Designing a minibinder against a bacterial ABM domain-containing protein

The target was a bacterial ABM domain-containing protein.

Target sequence: MSKGNVVLVVNCRIKPGKVEELMAALNANAEAARTTEPGCLQFDVLVDPEDPTRIMYYEVYRDQAAIEAHAQTAHHKTWYTVGPPMLDVRERSDFIRVAP

Starting binder sequence: SLDEELRLMVAALKILVRAAKQGKATHSAQDLSMDVHLAMSHLYEERGKDFDDVWEALVNDDDESPVTEEEYEQAKKALREFLKAYREARAAQ

Folding the sequences together gives this model.
């Protein structure tokens, strides 16, 4: 089995009227993860250019331990509490990165 | 009844949220809580109710009683079964 990094792909639909607030909260979590967590290798926030409520975020972690470390950070705990009320759809998929 | 099932799921979700506050919940368990929130929100809306107030009460709850391993595992099992049933029902529509 591949020893590649662990990737989380999360597709979301933001509730009407919540785009600015949701994106601020999500970007704050992403910024903190990228700058303070050595095990967070990448955290991209993406938006559909034709629909500001349709987003995806793409997280890459060194390994499972890095994901668990992320889960215990203050910035993740904040996201965990404030994010769900602003979303209509949330679908997470887990992958192992085999390339680049 | 659906009302009774929803109350049981709120109780289980309360356990998982408390476990997360205590550093005892894995990322997967926290992710489960987020998915359950969306399912509960949908079911509440079908009944003309707003789950956001319930969620706010859960995340702001002051109960610091240690979550036991048995409570944590039982809550996860209940919520996974609920979420599976919810998703199967939606797929059949």
């Amino acid at each position: 089995m591949s020893k590649g990094n662990v990737v989380l792909v999360v597709n979301c639909r933001i509730k009407p009227g919540k785009v600015e607030e949701l994106m601020a909260a999500l970007n704050a979590n992403a910024e903190a993860a990228r700058t303070t967590e050595p095990g967070c290798l990448q955290f991209d926030v993406l938006v559909d250019p034709e629909d500001p409520t349709r987003i995806m975020y793409y997280e890459v972690y060194r390994d499972q331990a890095a994901i668990e470390a992320h889960a215990q950070t203050a910035h993740h705990k904040t996201w965990y509490t404030v994010g769900p009320p602003m979303l209509d759809v949330r679908e997470r998929s887990d992958f192992i990165r085999v390339a680049p | 009844s659906l009302d009774e099932e929803l109350r049981l799921m709120v109780a289980a979700l309360k356990i998982l949220v408390r476990a997360a506050k205590q550093g005892k919940a894995t990322h997967s368990a926290q992710d489960l809580s987020m998915d359950v929130h969306l399912a509960m929100s949908h079911l509440y809306e079908e009944r003309g109710k707003d789950f956001d107030d319930v969620w706010e009460a859960l995340v702001n709850d002051d109960d610091e009683s240690p979550v036991t391993e048995e409570e944590y595992e039982q809550a996860k099992k209940a919520l996974r079964e609920f979420l599976k049933a919810y998703r199967e029902a939606r797929a059949a529509q």

All structures and all shifts in binding described here were predicted by computation, and none was checked by experiment.

1. The swaps V17I and T26I were computed to be strongly unfavorable, so the starting binder remained the working design. Binder position 17 only grazed target Y80 with either side chain. In the binder's loop, T26 had brushed target E68, whereas I26 made a backbone hydrogen bond to it and lay against A71 and Q72. However, binder A25 lost its backbone bond to target Q72 and binder A20 left Y80, suggesting that the new contacts displaced more useful ones.

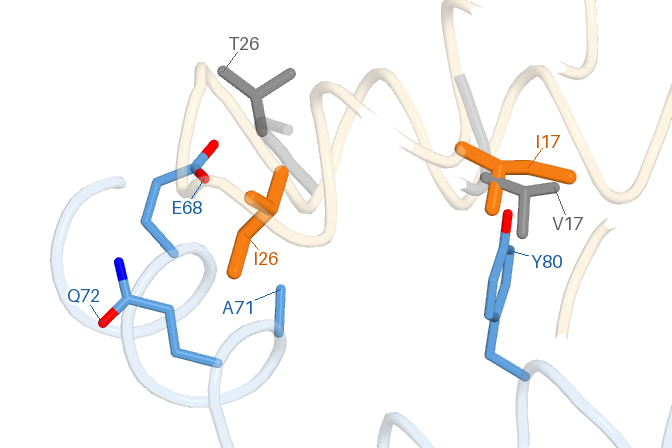
Binder swaps T26I and V17I near target E68, A71, Q72 and Y80, with old side chains gray, new ones orange and target residues blue. The close-ups each come from a single predicted structure, whose polar contacts are dashed; only those that persist from model to model count as bonds in the text.

2. With S28D and L38I, computed binding went up, and both swaps entered the working design. On the binder's second helix, S28 had lacked a steady partner, while D28 formed a salt bridge with target R92. Binder I38 stayed against target R90 but exchanged P84 and V89 for L87, and binder H42 gained a hydrogen bond to the backbone of target D88. The added charge pair plausibly helped, though neither swap was tested alone.

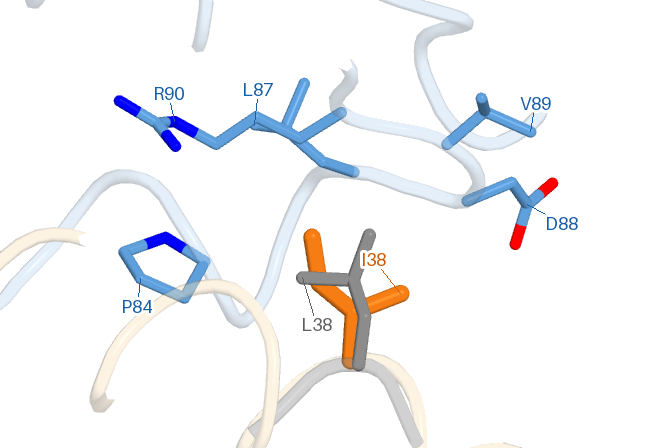
Binder swap L38I beside target P84, L87, D88, V89 and R90.

3. A20E with H42D was predicted to be harmful and was dropped. On the binder's first helix, E20 kept alanine's contact with target Y80 and added a salt bridge to K77. Binder D42 lost the histidine's bond to target D88. Placing one acid near another may have cost more than the new bridge supplied.

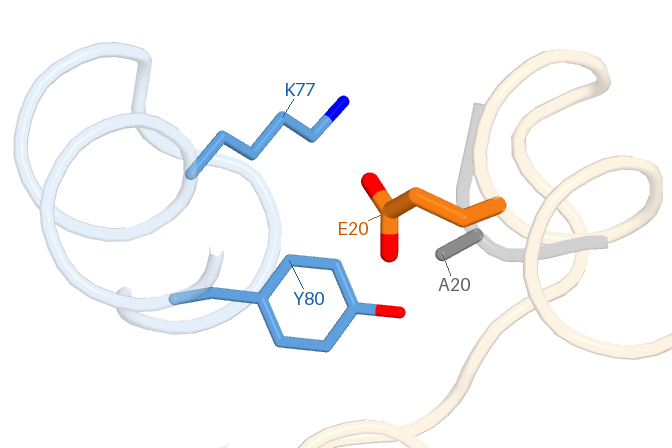
Binder swap A20E beside target K77 and Y80.

4. V17F and D35G sent computed binding sharply down. The larger binder F17 settled against target Y80, but binder S33 lost its hold on that ring, and G35 gave up the salt bridge to target R90. Glycine also tends to destabilize helices, which may have added to the cost.

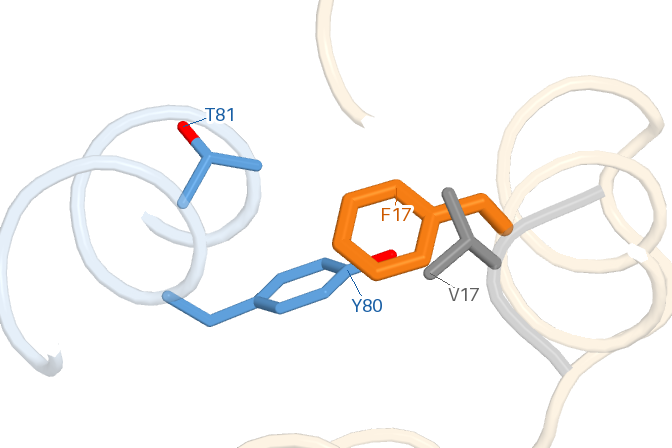
Binder swap V17F near target Y80 and T81.

5. Pairing V17I with D28S was computed to be unfavorable. Binder I17 again only skimmed target Y80, while the return to serine removed the salt bridge to target R92. That loss seemed the likelier cause, in keeping with trial 2.

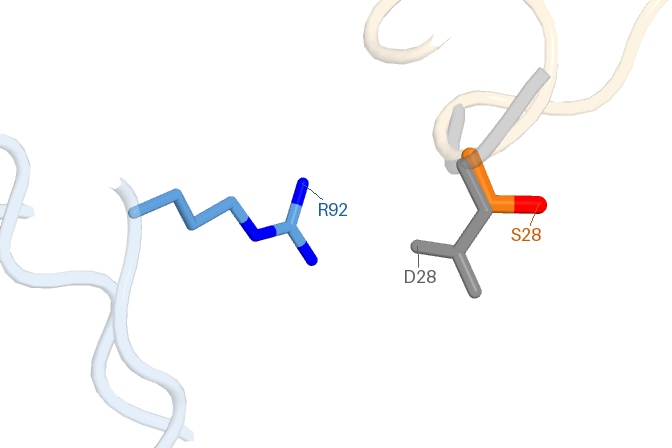
Binder swap D28S near target R92.

6. D35N and H37L were predicted to be severely damaging. Binder N35 offered target R90 a neutral hydrogen bond in place of a salt bridge. Nearby, binder H37 had rested on target P84 and P85, but leucine reached only P84. Since asparagine is close to aspartate in shape, the result hinted that charge mattered at position 35, although the lost proline contact could also have contributed.

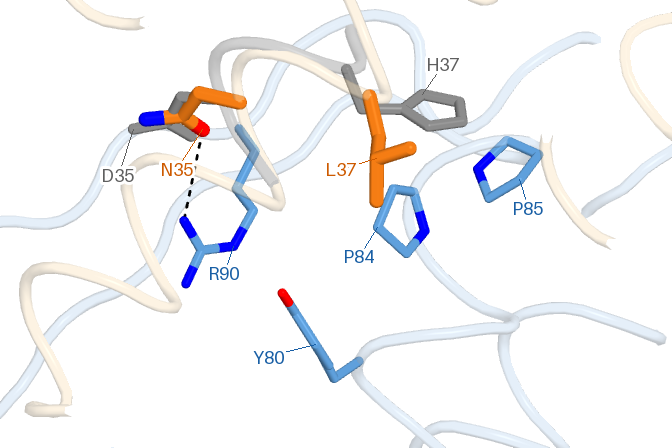
Binder swaps H37L and D35N with target Y80, P84, P85 and R90.

7. For D28L with D35P, computed binding went down steeply. The binder's aspartates had paired with target R92 and R90, respectively. The variant could not be placed reliably on the target, so its contacts were unknown. Removing both charges and putting proline inside the second helix were plausible causes.

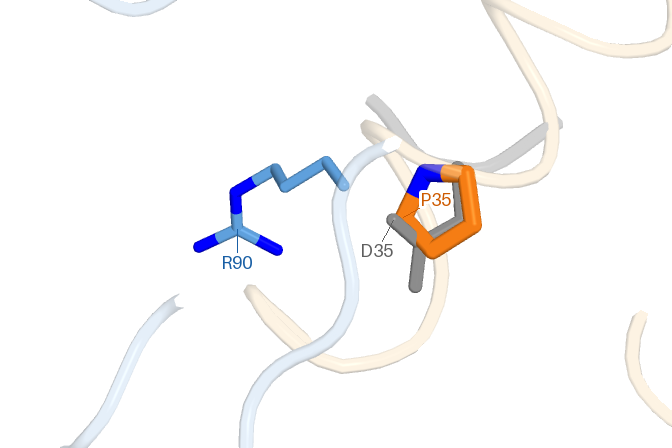
Binder swap D35P with target R90.

8. Q30M and D53P were predicted to be advantageous, and both joined the working design. Binder Q30 had hydrogen-bonded to target H76 and the backbone of A71. Methionine instead nestled against both and kept the contact with Y80, suggesting that a flexible nonpolar chain suited this partly aromatic patch. Position 53, on the binder's third helix, had no steady target contact before or after. Still, nearby W55 gained contact with target Y80, so an indirect effect of the proline remained possible.

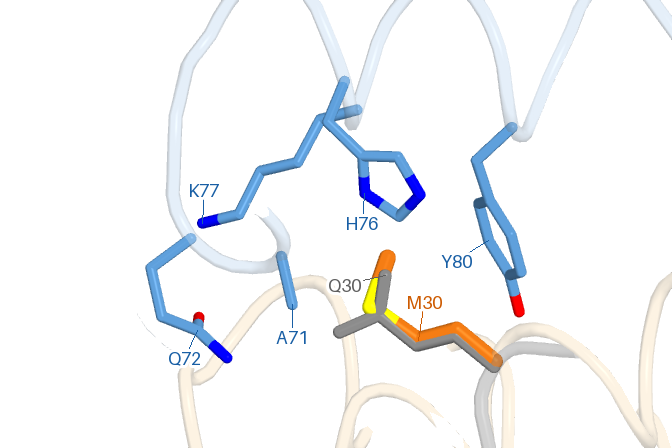
Binder swap Q30M among target A71, Q72, H76, K77 and Y80.

9. The combination of D31P and S33R was computed to be highly unfavorable. Binder D31 had formed salt bridges with target R90 and R92, and binder S33 had hydrogen-bonded to target Y80. No dependable model of the new complex emerged. Proline may have distorted the second helix, and arginine may have been too bulky for the serine's place.

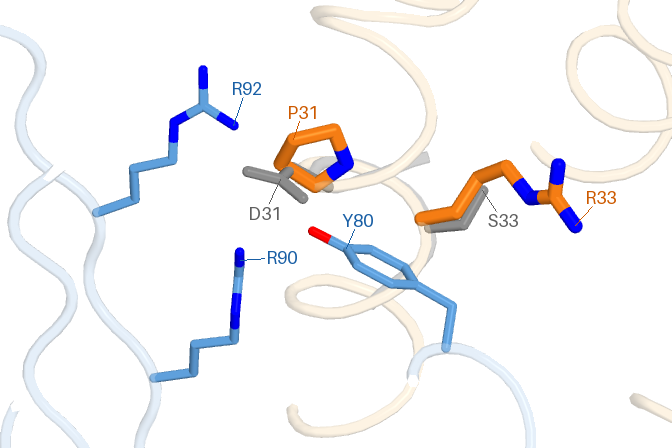
Binder swaps D31P and S33R with target Y80, R90 and R92.

10. D35W plus H42K was predicted to be very harmful. Binder W35 lay against target R90 and E91 without the former salt bridge, and binder K42 scarcely reached target D88, losing the hydrogen bond to its backbone. A large ring was apparently no substitute for these polar interactions.

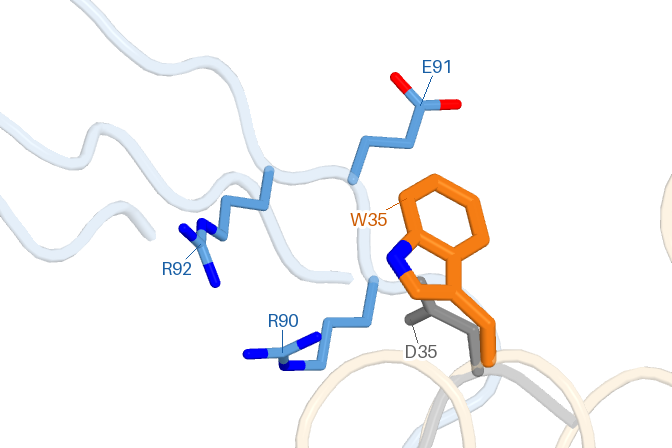
Binder swap D35W beside target R90, E91 and R92.

11. After D28T and D52R, computed binding went down. Binder T28 kept only a glancing contact with target R92 in place of the salt bridge. On the third helix, binder D52 had brushed target K15 and P85, whereas arginine brought a positive charge close to target K18. Both lost attraction and new repulsion probably counted.

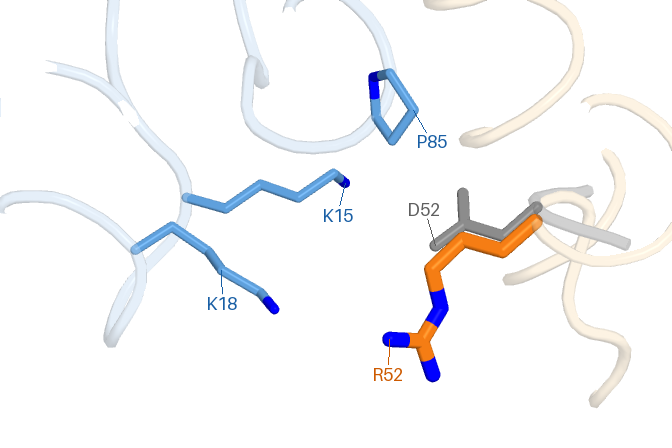
Binder swap D52R near target K15, K18 and P85.

12. D31F and D52L were predicted to be damaging. Binder F31 leaned on target V10, R90 and R92, and binder L52 sat more firmly on target P85 than aspartate had. The added nonpolar contact seemingly failed to repay the loss of the salt bridges from position 31 and of binder I38's contacts with target L87 and D88.

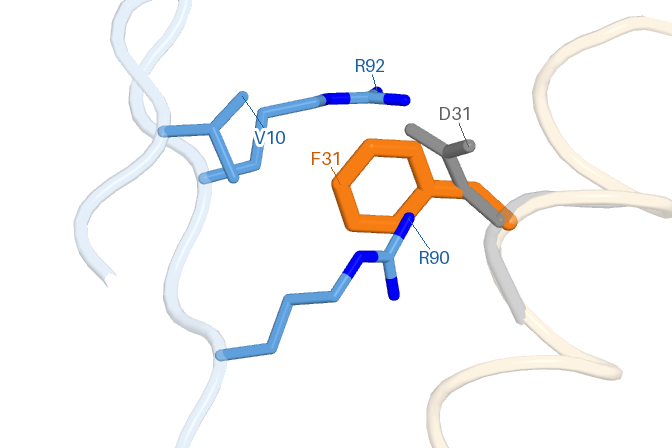
Binder swap D31F with target V10, R90 and R92.

13. Together, W55I and V59N were computed to be strongly unfavorable. Binder W55 had covered target Y80, T81 and P85 and hydrogen-bonded to the T81 backbone, while binder V59 also touched T81. Neither replacement held a steady contact, and even the distant bridge from binder D28 to target R92 disappeared. The third helix therefore appeared to help seat the whole binder.

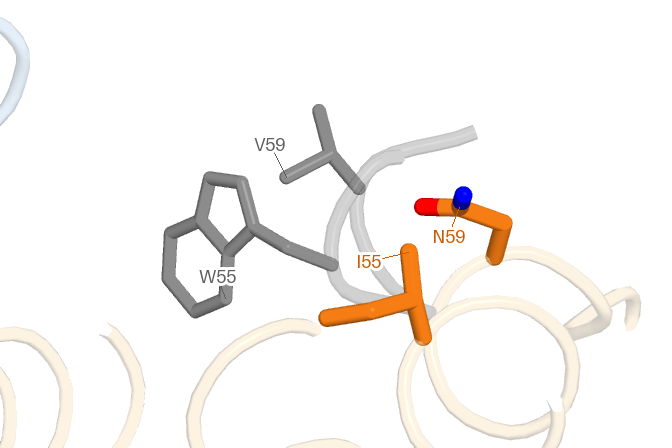
Binder swaps W55I and V59N, with the old binder overlaid on the new pose and no target residue near enough to draw.

14. H27F and D31E were predicted to be tolerated, with binding about level, so the working design stood. Binder F27 lost histidine's hydrogen bond to target R92 but lay against that residue and also reached L8 and H76. Binder E31 preserved the salt bridges to target R90 and R92, suggesting that charge mattered more than side-chain length there.

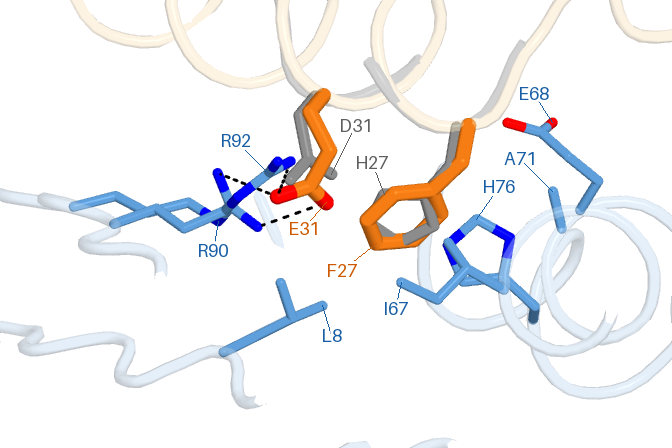
Binder swaps H27F and D31E among target L8, I67, E68, A71, H76, R90 and R92.

15. A20Y with H27M left computed binding essentially unchanged and was not kept. Binder Y20 reached beyond target Y80 to K77 and hydrogen-bonded to H76 and the A71 backbone. Binder M27 traded the bond to target R92 for contact with H76. Meanwhile, binder M30 lost target A71 and H76, so the tyrosine may merely have taken over a surface already in use.

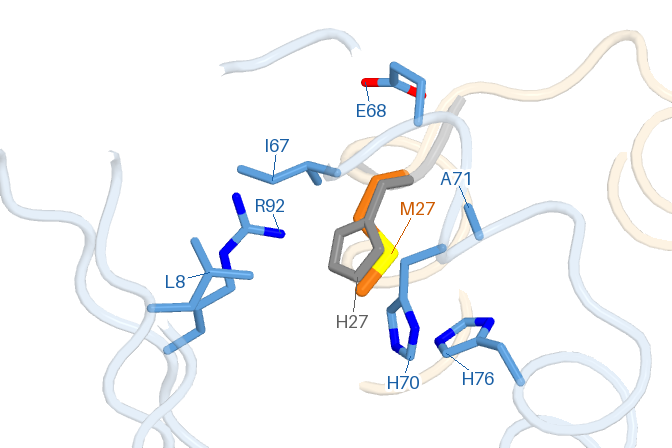
Binder swap H27M among target L8, I67, E68, H70, A71, H76 and R92.

16. A20V and G23D were predicted to be helpful and entered the working design. Binder V20 kept the contact with target Y80 and added K77, which binder M30 now touched too. In the binder's loop, G23 had only grazed target Q72, whereas D23 formed a salt bridge with K77. Engaging both the lysine's hydrocarbon stem and its charged tip may have outweighed binder W55's lost contact with target P85, though the swaps' shares could not be separated.

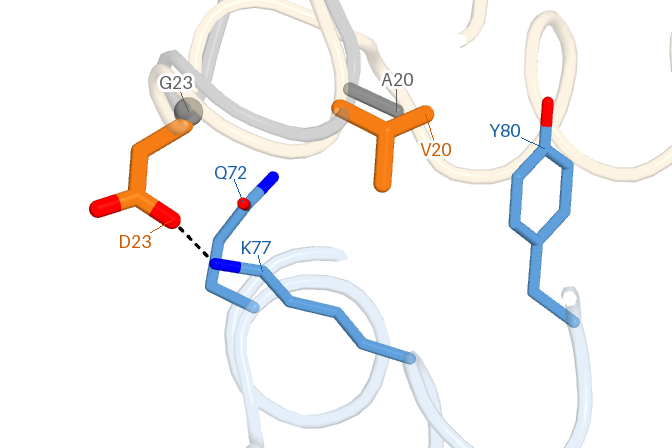
Binder swaps A20V and G23D near target Q72, K77 and Y80.

The best design overall carried A20V, G23D, S28D, Q30M, L38I and D53P. Its computed binding was far better than that of the starting binder, and its interface was predicted with confidence.

Final binder sequence: SLDEELRLMVAALKILVRAVKQDKATHDAMDLSMDVHIAMSHLYEERGKDFDPVWEALVNDDDESPVTEEEYEQAKKALREFLKAYREARAAQ

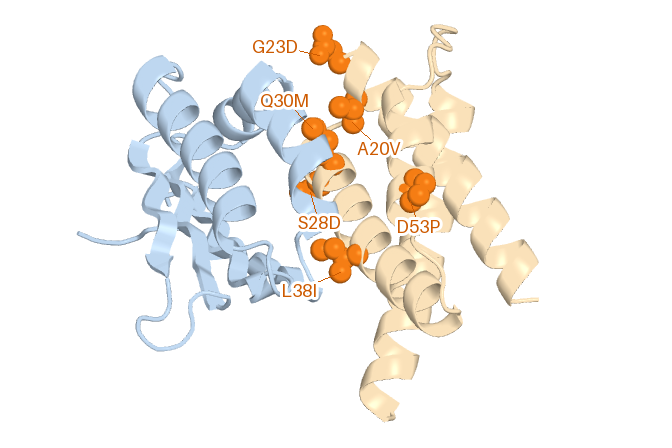
The whole final complex, with the target pale blue, the binder pale orange and side chains that differ from the start as orange spheres.

For this target, the predictions favored acidic side chains at binder positions 28, 31 and 35, facing target R90 and R92, with glutamate tolerated at 31. Around target Y80 and K77, they favored nonpolar binder V20 and M30, a small hydrogen-bonding S33 and an acidic D23 in the loop. Binder W55 and V59 supplied aromatic and nonpolar contact around target T81. Binder H37 met target P84 and P85, while binder I38 and H42 held the stretch around target L87 and D88. Position 27 appeared more permissive, accepting histidine, phenylalanine or methionine.

The predictions disfavored removing the acids from the second helix, putting proline or glycine in their place, or replacing W55 and V59 with isoleucine and asparagine. Variants with a charged residue at 42, isoleucine at 26, a larger residue at 17 or a positive charge near target K18 also fared worse. Because swaps always came in pairs, each of these single-position preferences remained an inference.